The target is a KTSC domain-containing protein from Pseudomonadota.

Target sequence: MTVNIAMEAVNSSQIHSIGHDAATNTLAIRFKQRGEPAALYHYQNVTADDFAAFKGAESIGSHFGRCFKADTERFPFQRINEEKTEE

Starting nanobody, numbered sequentially along the chain: QVQLVETGGGLVQPGGSLKLSCAASGSISSNYDFGWYRQAPGKQRELVATMMFFGGTQSEDSVKGRFTISRDNAKNTVYLQMNSLKPEDTAVYYCNAESVRRTGREYWGQGTQVTVSS

This is the structural model for those sequences.
Amino acid sequence: MTVNIAMEAVNSSQIHSIGHDAATNTLAIRFKQRGEPAALYHYQNVTADDFAAFKGAESIGSHFGRCFKADTERFPFQRINEEKTEE
Amino acid sequence: QVQLVETGGGLVQPGGSLKLSCAASGSISSNYDFGWYRQAPGKQRELVATMMFFGGTQSEDSVKGRFTISRDNAKNTVYLQMNSLKPEDTAVYYCNAESVRRTGREYWGQGTQVTVSS
Repeated sequence: MTVNIAMEAVNSSQIHSIGHDAATNTLAIRFKQRGEPAALYHYQNVTADDFAAFKGAESIGSHFGRCFKADTERFPFQRINEEKTEE
Repeated sequence: QVQLVETGGGLVQPGGSLKLSCAASGSISSNYDFGWYRQAPGKQRELVATMMFFGGTQSEDSVKGRFTISRDNAKNTVYLQMNSLKPEDTAVYYCNAESVRRTGREYWGQGTQVTVSS
């Protein structure tokens, strides 16, 4: 079962909101597509210190690209399956 | 609308290598996560590798270090490089594209057979 993680909005062209669960060291990222909230991803092995650095970054998107996107061996990810609706 | 066509399967000896291709029709660059799945006879389909629409790739534990997903945007094609093949890797391999939009669709290819046998 995936953990339910509280999300907070951020100022980014690609990322809608982020969250963290310290008990499981899980980072949650909801991305944007066409300005709308889109896919939800979880990243593992993200400590509270890692999250604080991410949340406090000058650019949330740039930090994601340099640290989490670039190093999926350290921070494995999974896309969270959410119910989809037809447009 | 996306159509996916897998190629590159075949018969290979243990320890060998294969590279699977998944050619996509339509625009695939920024709207889809891609995955390679496999299904052996009598077993559930399982994920083996994922590529996020922002980039970033991951191979699952059962194939980590041996299989690598990649893409060539100019050819609109996603690949699975399979090294150090084992008889346990014998399966039909499927390419999957899942829309990153919460209202989007999921697409599957027809599959390509990989058989690892001496």

Every structure and outcome here is computed, not measured in an assay.

Here's my read on the first step, Asp33Glu with Gly104Pro: a predicted loss in affinity. The binder's Asp33, in CDR1, hydrogen-bonds to target Tyr41 and forms a salt bridge with target Arg79, while Gly104 in CDR3 only grazes the target. The variant cannot be placed reliably. Glutamate may be too long for that pair of bonds, or proline may distort the loop.

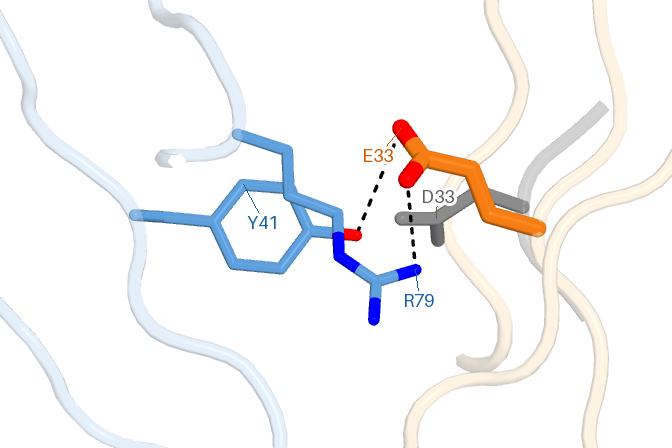
Asp33Glu beside target Tyr41 and Arg79, with the old side chain gray, the new one orange and target residues blue. Here and below, any dashes link polar atoms that lie close in one sampled model; a bond that most other predictions lack is treated as absent in the text.

The binder with Phe53Leu and Phe54Leu is a weaker predicted hit than the baseline. Both CDR2 rings lie against target Phe31, and Phe54 also meets target Gln14. With leucines, no dependable binding arrangement emerges. Leucine is still hydrophobic, so at least one position may need the broad face of a ring.

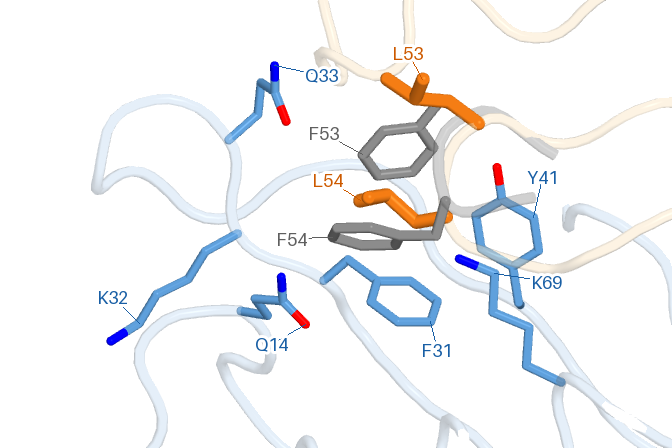
Phe53Leu and Phe54Leu near target Gln14, Phe31 and Lys69.

Given Phe54Tyr and Thr103Tyr, the model expects improved binding, and this becomes the baseline. Tyr54 keeps the contact with target Phe31 and trades those with Gln14 and Lys69 for hydrogen bonds to the target's Gln33 and Lys32 backbone. In CDR3, position 103 shifts from target Thr85 and Glu87 to Glu82 and Glu83. The added hydroxyl at 54 or the larger surface at 103 could be responsible.

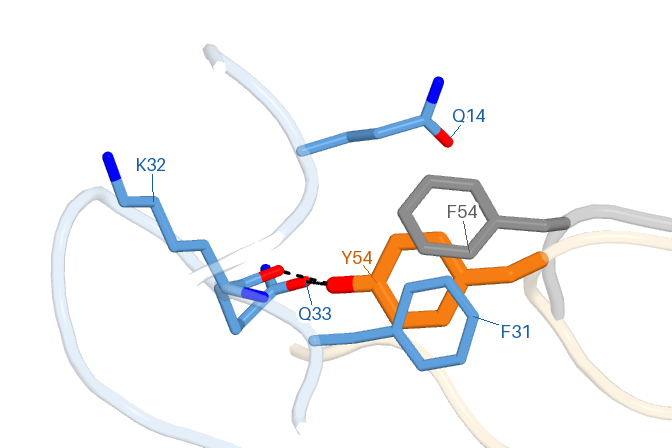
Phe54Tyr with target Gln14, Phe31, Lys32 and Gln33.

The next change is Thr50Val with Ser99Tyr. Predicted verdict: strongly destabilizing for binding. Thr50 in CDR2 rests against target Phe77, and Ser99 in CDR3 hydrogen-bonds through its backbone to target Arg79. The variant yields no trustworthy complex. Valine is about threonine's size, so I suspect crowding by the tyrosine, though this step cannot separate the two.

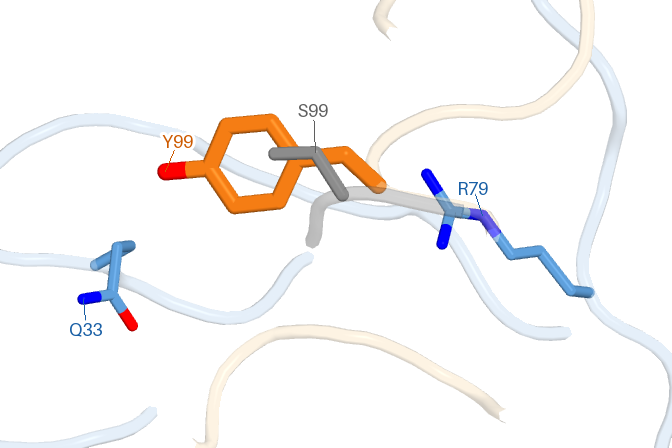
Ser99Tyr laid onto the earlier design's pose, near target Gln33 and Arg79.

My read on Ser30Glu with Asn31Thr: probably no real difference in predicted affinity, so the baseline stays. In CDR1, position 30 makes no consistent target contact as either residue. Thr31 hydrogen-bonds to target Gln33 as Asn31 does, suggesting that either small polar side chain can serve.

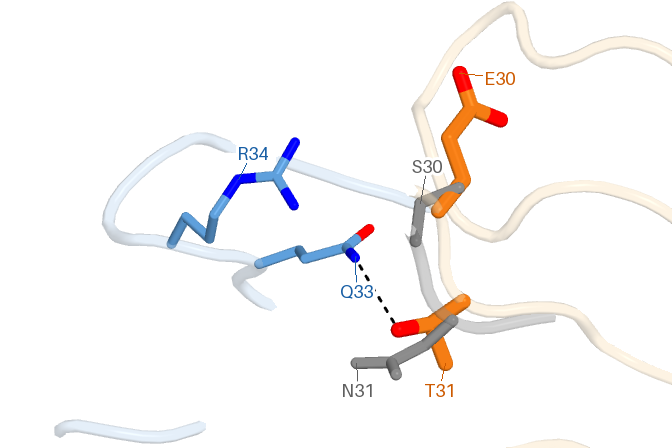
Ser30Glu and Asn31Thr near target Gln33 and Arg34.

With Val100Leu and Arg102Glu, the binder is a far weaker predicted hit. In CDR3, Val100 sits against target Gln33 and pairs backbone to backbone with target Ala39. Arg102 contacts the target's Arg30 and Ala38 and forms a salt bridge with its Glu82. The model cannot settle on a placement for the variant. Glutamate might suit target Arg30, but it would likely repel Glu82, and leucine's shape may also fit poorly.

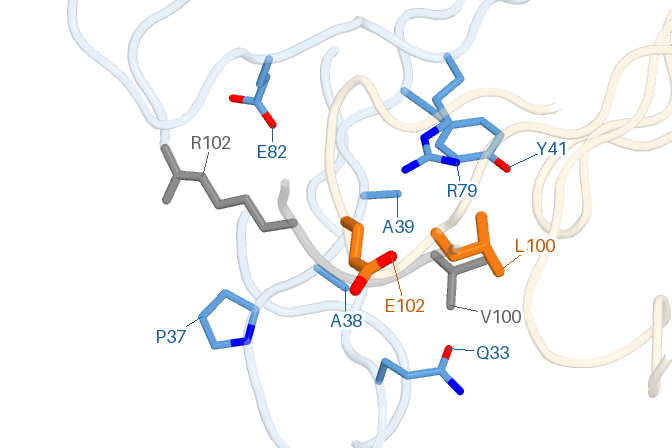
Val100Leu and Arg102Glu with target Gln33, Ala38, Ala39 and Glu82.

Given Gln58Ser, expected binding is greatly diminished. The binder's Gln58, in CDR2, lies against target Phe77 and hydrogen-bonds to its backbone. The serine variant has no reliable bound structure. Serine is polar too, but probably too short to do both jobs.

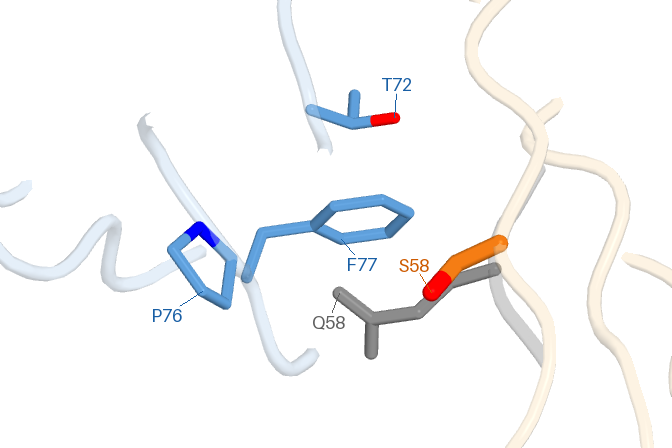
Gln58Ser near target Thr72, Pro76 and Phe77.

For Gly56Asp with Val100Gly, the computed verdict is strongly destabilizing. Gly56 in CDR2 just brushes target Lys69, Thr72 and Phe77, while Val100 holds target Gln33 and Ala39. The new contacts are too uncertain to read. Glycine at 100 removes a packing side chain and may loosen the backbone pairing, while aspartate at 56 may bring charge where it fits badly.

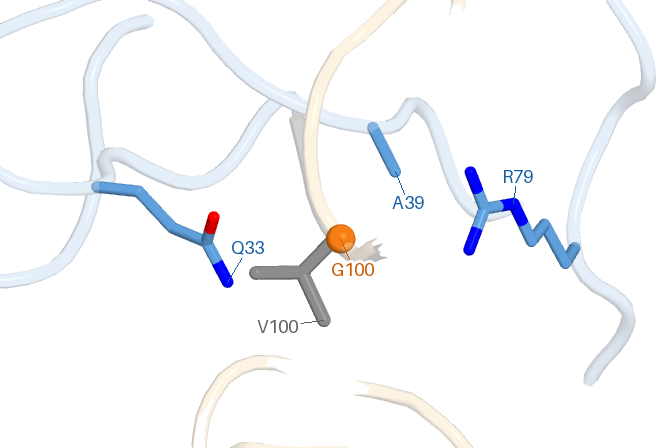
Val100Gly with target Gln33, Ala39 and Arg79.

Here's how I read Met52Ala: a predicted gain in affinity, and it carries forward. Met52 in CDR2 touches target Phe31, Tyr41 and Phe77, and alanine keeps the latter two. Its neighbours adjust: binder Phe53 gains contact with target Phe31 and Tyr41, and binder Tyr54 reaches Tyr41 while giving up its hydrogen bonds to target Lys32 and Gln33. Removing bulk seems to let the binder's rings settle onto this aromatic patch.

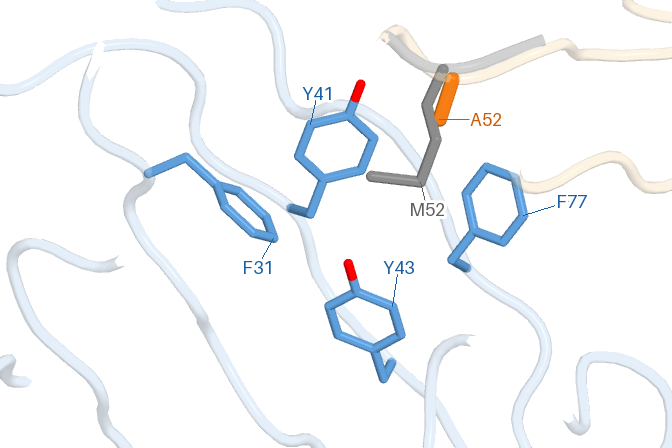
Met52Ala among target Phe31, Tyr41, Tyr43 and Phe77.

The binder with Gly56Ser and Val100Ile is a stronger predicted hit and becomes the baseline. Where Gly56 only skims target Phe77, Ser56 hydrogen-bonds to the backbone of target Lys69. Ile100 retains valine's contacts with target Gln33 and Ala39, as well as the beta branching that suits an extended backbone. The new bond is the visible gain, but either replacement could contribute.

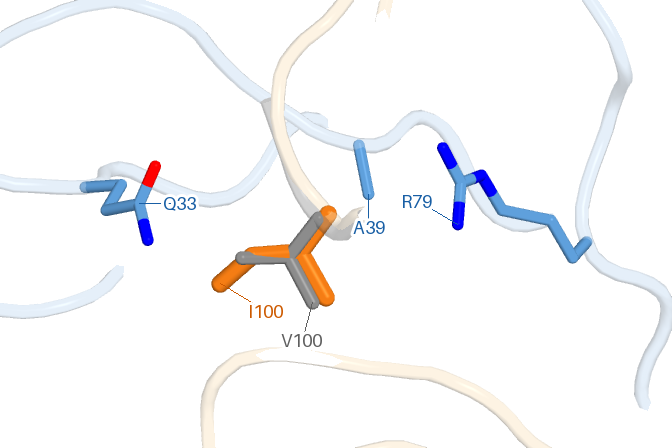
Val100Ile with target Gln33, Ala39 and Arg79.

Given Asp33Leu, the model expects sharply diminished binding and finds no convincing placement. Leucine is similar in shape to aspartate but can form neither the hydrogen bond to target Tyr41 nor the salt bridge with target Arg79. As a lone replacement, it is good evidence that this polar pairing matters.

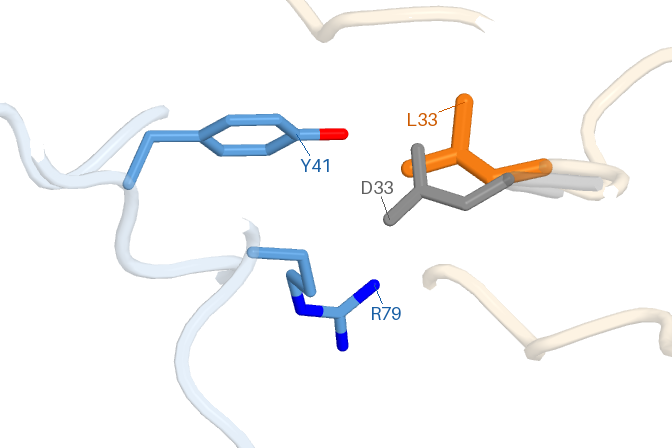
Asp33Leu laid onto the earlier design's pose, beside target Tyr41 and Arg79.

The change is now Gln58Ala. Predicted verdict: destabilizing for binding. Alanine still touches target Phe77 but loses the hydrogen bond to its backbone and the contact with target Pro76. Binder Ser56 picks up contact with Phe77, apparently without compensating. As with serine at 58, the likely problem is losing glutamine's reach and amide.

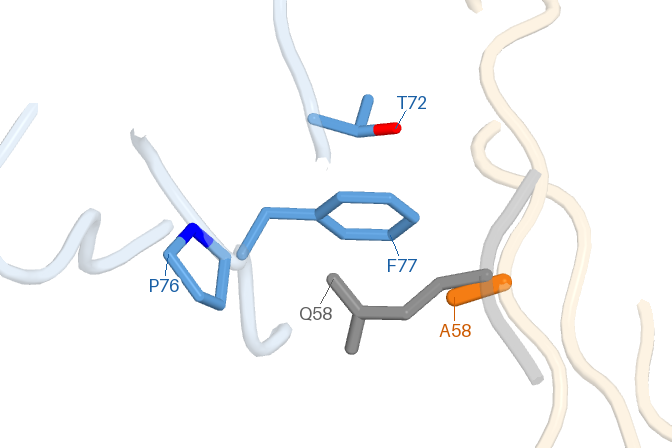
Gln58Ala near target Thr72, Pro76 and Phe77.

My read on Asp33Asn with Ser56Arg: a large loss in predicted affinity. The complex is too uncertain to inspect. Asparagine could still hydrogen-bond to target Tyr41 but lacks the charge to pair with target Arg79. Arginine puts a long cation where serine bonds to the backbone of target Lys69. Either could account for the drop.

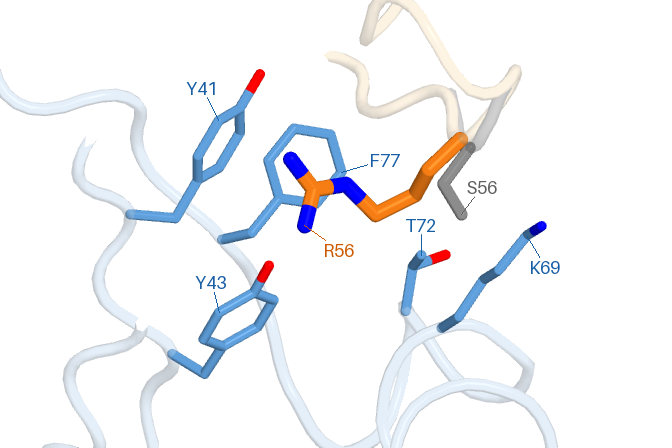
Ser56Arg laid onto the earlier design's pose, near target Lys69, Thr72 and Phe77.

With Tyr54Leu and Arg102Tyr, the binder is modelled as a much weaker hit. In this baseline, Tyr54 nestles among target Phe31, Tyr41, Phe64 and Lys69, hydrogen-bonding to target Tyr43 and, through its own backbone, to Lys69. No clear binding mode survives in the variant. Leucine lacks the ring and hydroxyl, and tyrosine at 102 cannot replace the salt bridge to target Glu82, so both are suspects.

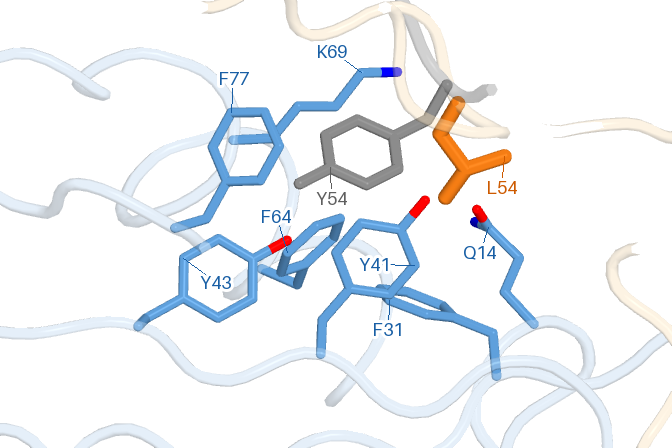
Tyr54Leu among target Phe31, Tyr41, Tyr43, Phe64 and Lys69.

Given Glu98Met, expected binding is essentially unaltered, and the baseline keeps glutamate. This CDR3 position loses its salt bridge with target Arg79, but methionine still lies along that residue and also reaches target Asn81. Binder Asp33 gains packing against Arg79. The added contacts may offset the lost charge, or this bridge may simply contribute little.

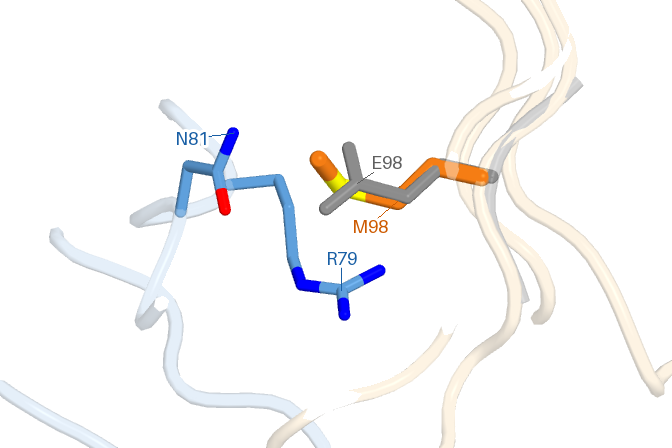
Glu98Met beside target Arg79 and Asn81.

For Arg102Met, the computed verdict is destabilizing. Methionine stays against target Arg30 and trades target Ala38 for Pro37, but loses the salt bridge with target Glu82. Two like-charge encounters disappear, between binder Arg102 and target Arg30 and between binder Arg101 and target Arg34. I infer that the bridge is worth more than relief from that repulsion.

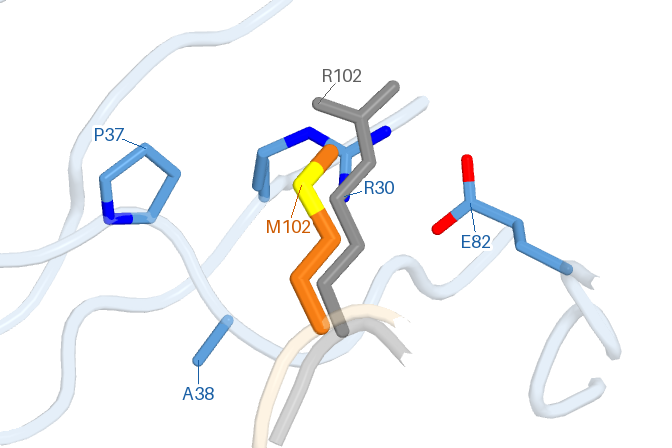
Arg102Met with target Arg30, Pro37, Ala38 and Glu82.

Here's my read on Ile100Tyr with Tyr103Gln: a large predicted loss in affinity. Tyr100 keeps the contacts with target Gln33 and Ala39 and adds a hydrogen bond to target Arg34. Gln103 touches only target Glu83, whereas Tyr103 spans Glu82, Glu83 and Lys84. That smaller footprint may hurt, but the contacts don't fully explain so large a drop.

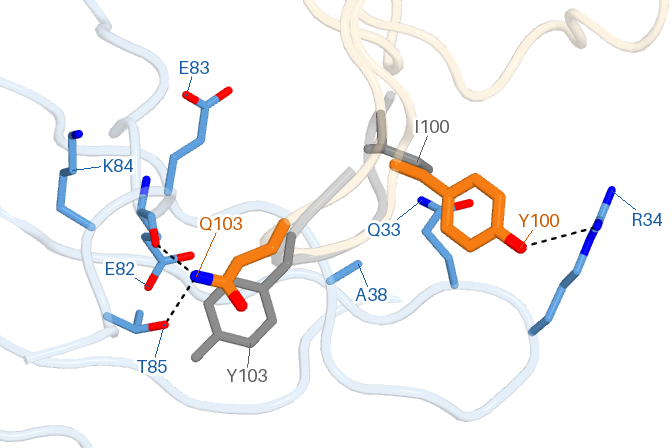
Ile100Tyr and Tyr103Gln with target Gln33, Arg34, Glu82, Glu83 and Lys84.

The best design overall carries Met52Ala, Phe54Tyr, Gly56Ser, Val100Ile and Thr103Tyr. It is predicted to bind far better than the start, with a confidently modelled interface.

Final sequence: QVQLVETGGGLVQPGGSLKLSCAASGSISSNYDFGWYRQAPGKQRELVATMAFYGSTQSEDSVKGRFTISRDNAKNTVYLQMNSLKPEDTAVYYCNAESIRRYGREYWGQGTQVTVSS

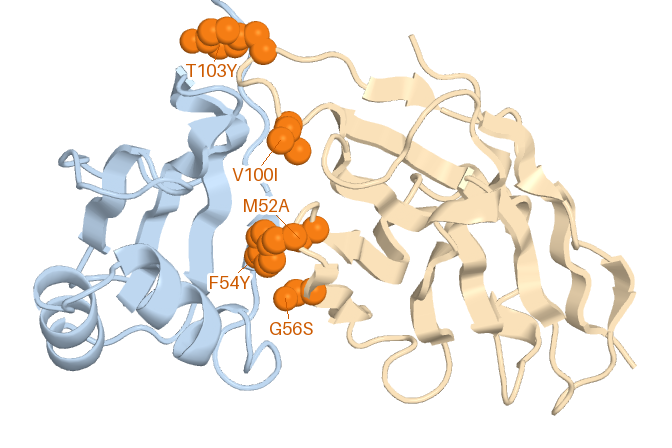
The whole final complex, with the target pale blue, the binder pale orange and side chains that differ from the start as orange spheres.

Against the target's aromatic patch of Phe31, Tyr41 and Phe77, the predictions favor a CDR2 with small alanine at 52 beside rings at 53 and 54. They also favor three polar anchors on the binder: Asp33 for target Tyr41 and Arg79, Gln58 for the backbone of target Phe77, and Arg102 for target Glu82. Single replacements support those anchors and Ala52. The case for the rings, a small hydrogen-bonding serine at 56, a beta-branched residue at 100 and tyrosine at 103 rests on paired replacements and is less certain.

Binder positions 30, 31 and 98 tolerate the replacements tried. The predictions argue against shortening Gln58 or swapping the charge at 33 or 102 for a hydrophobic side chain and, more tentatively, against charge at 56, bulk at 99 and proline at 104.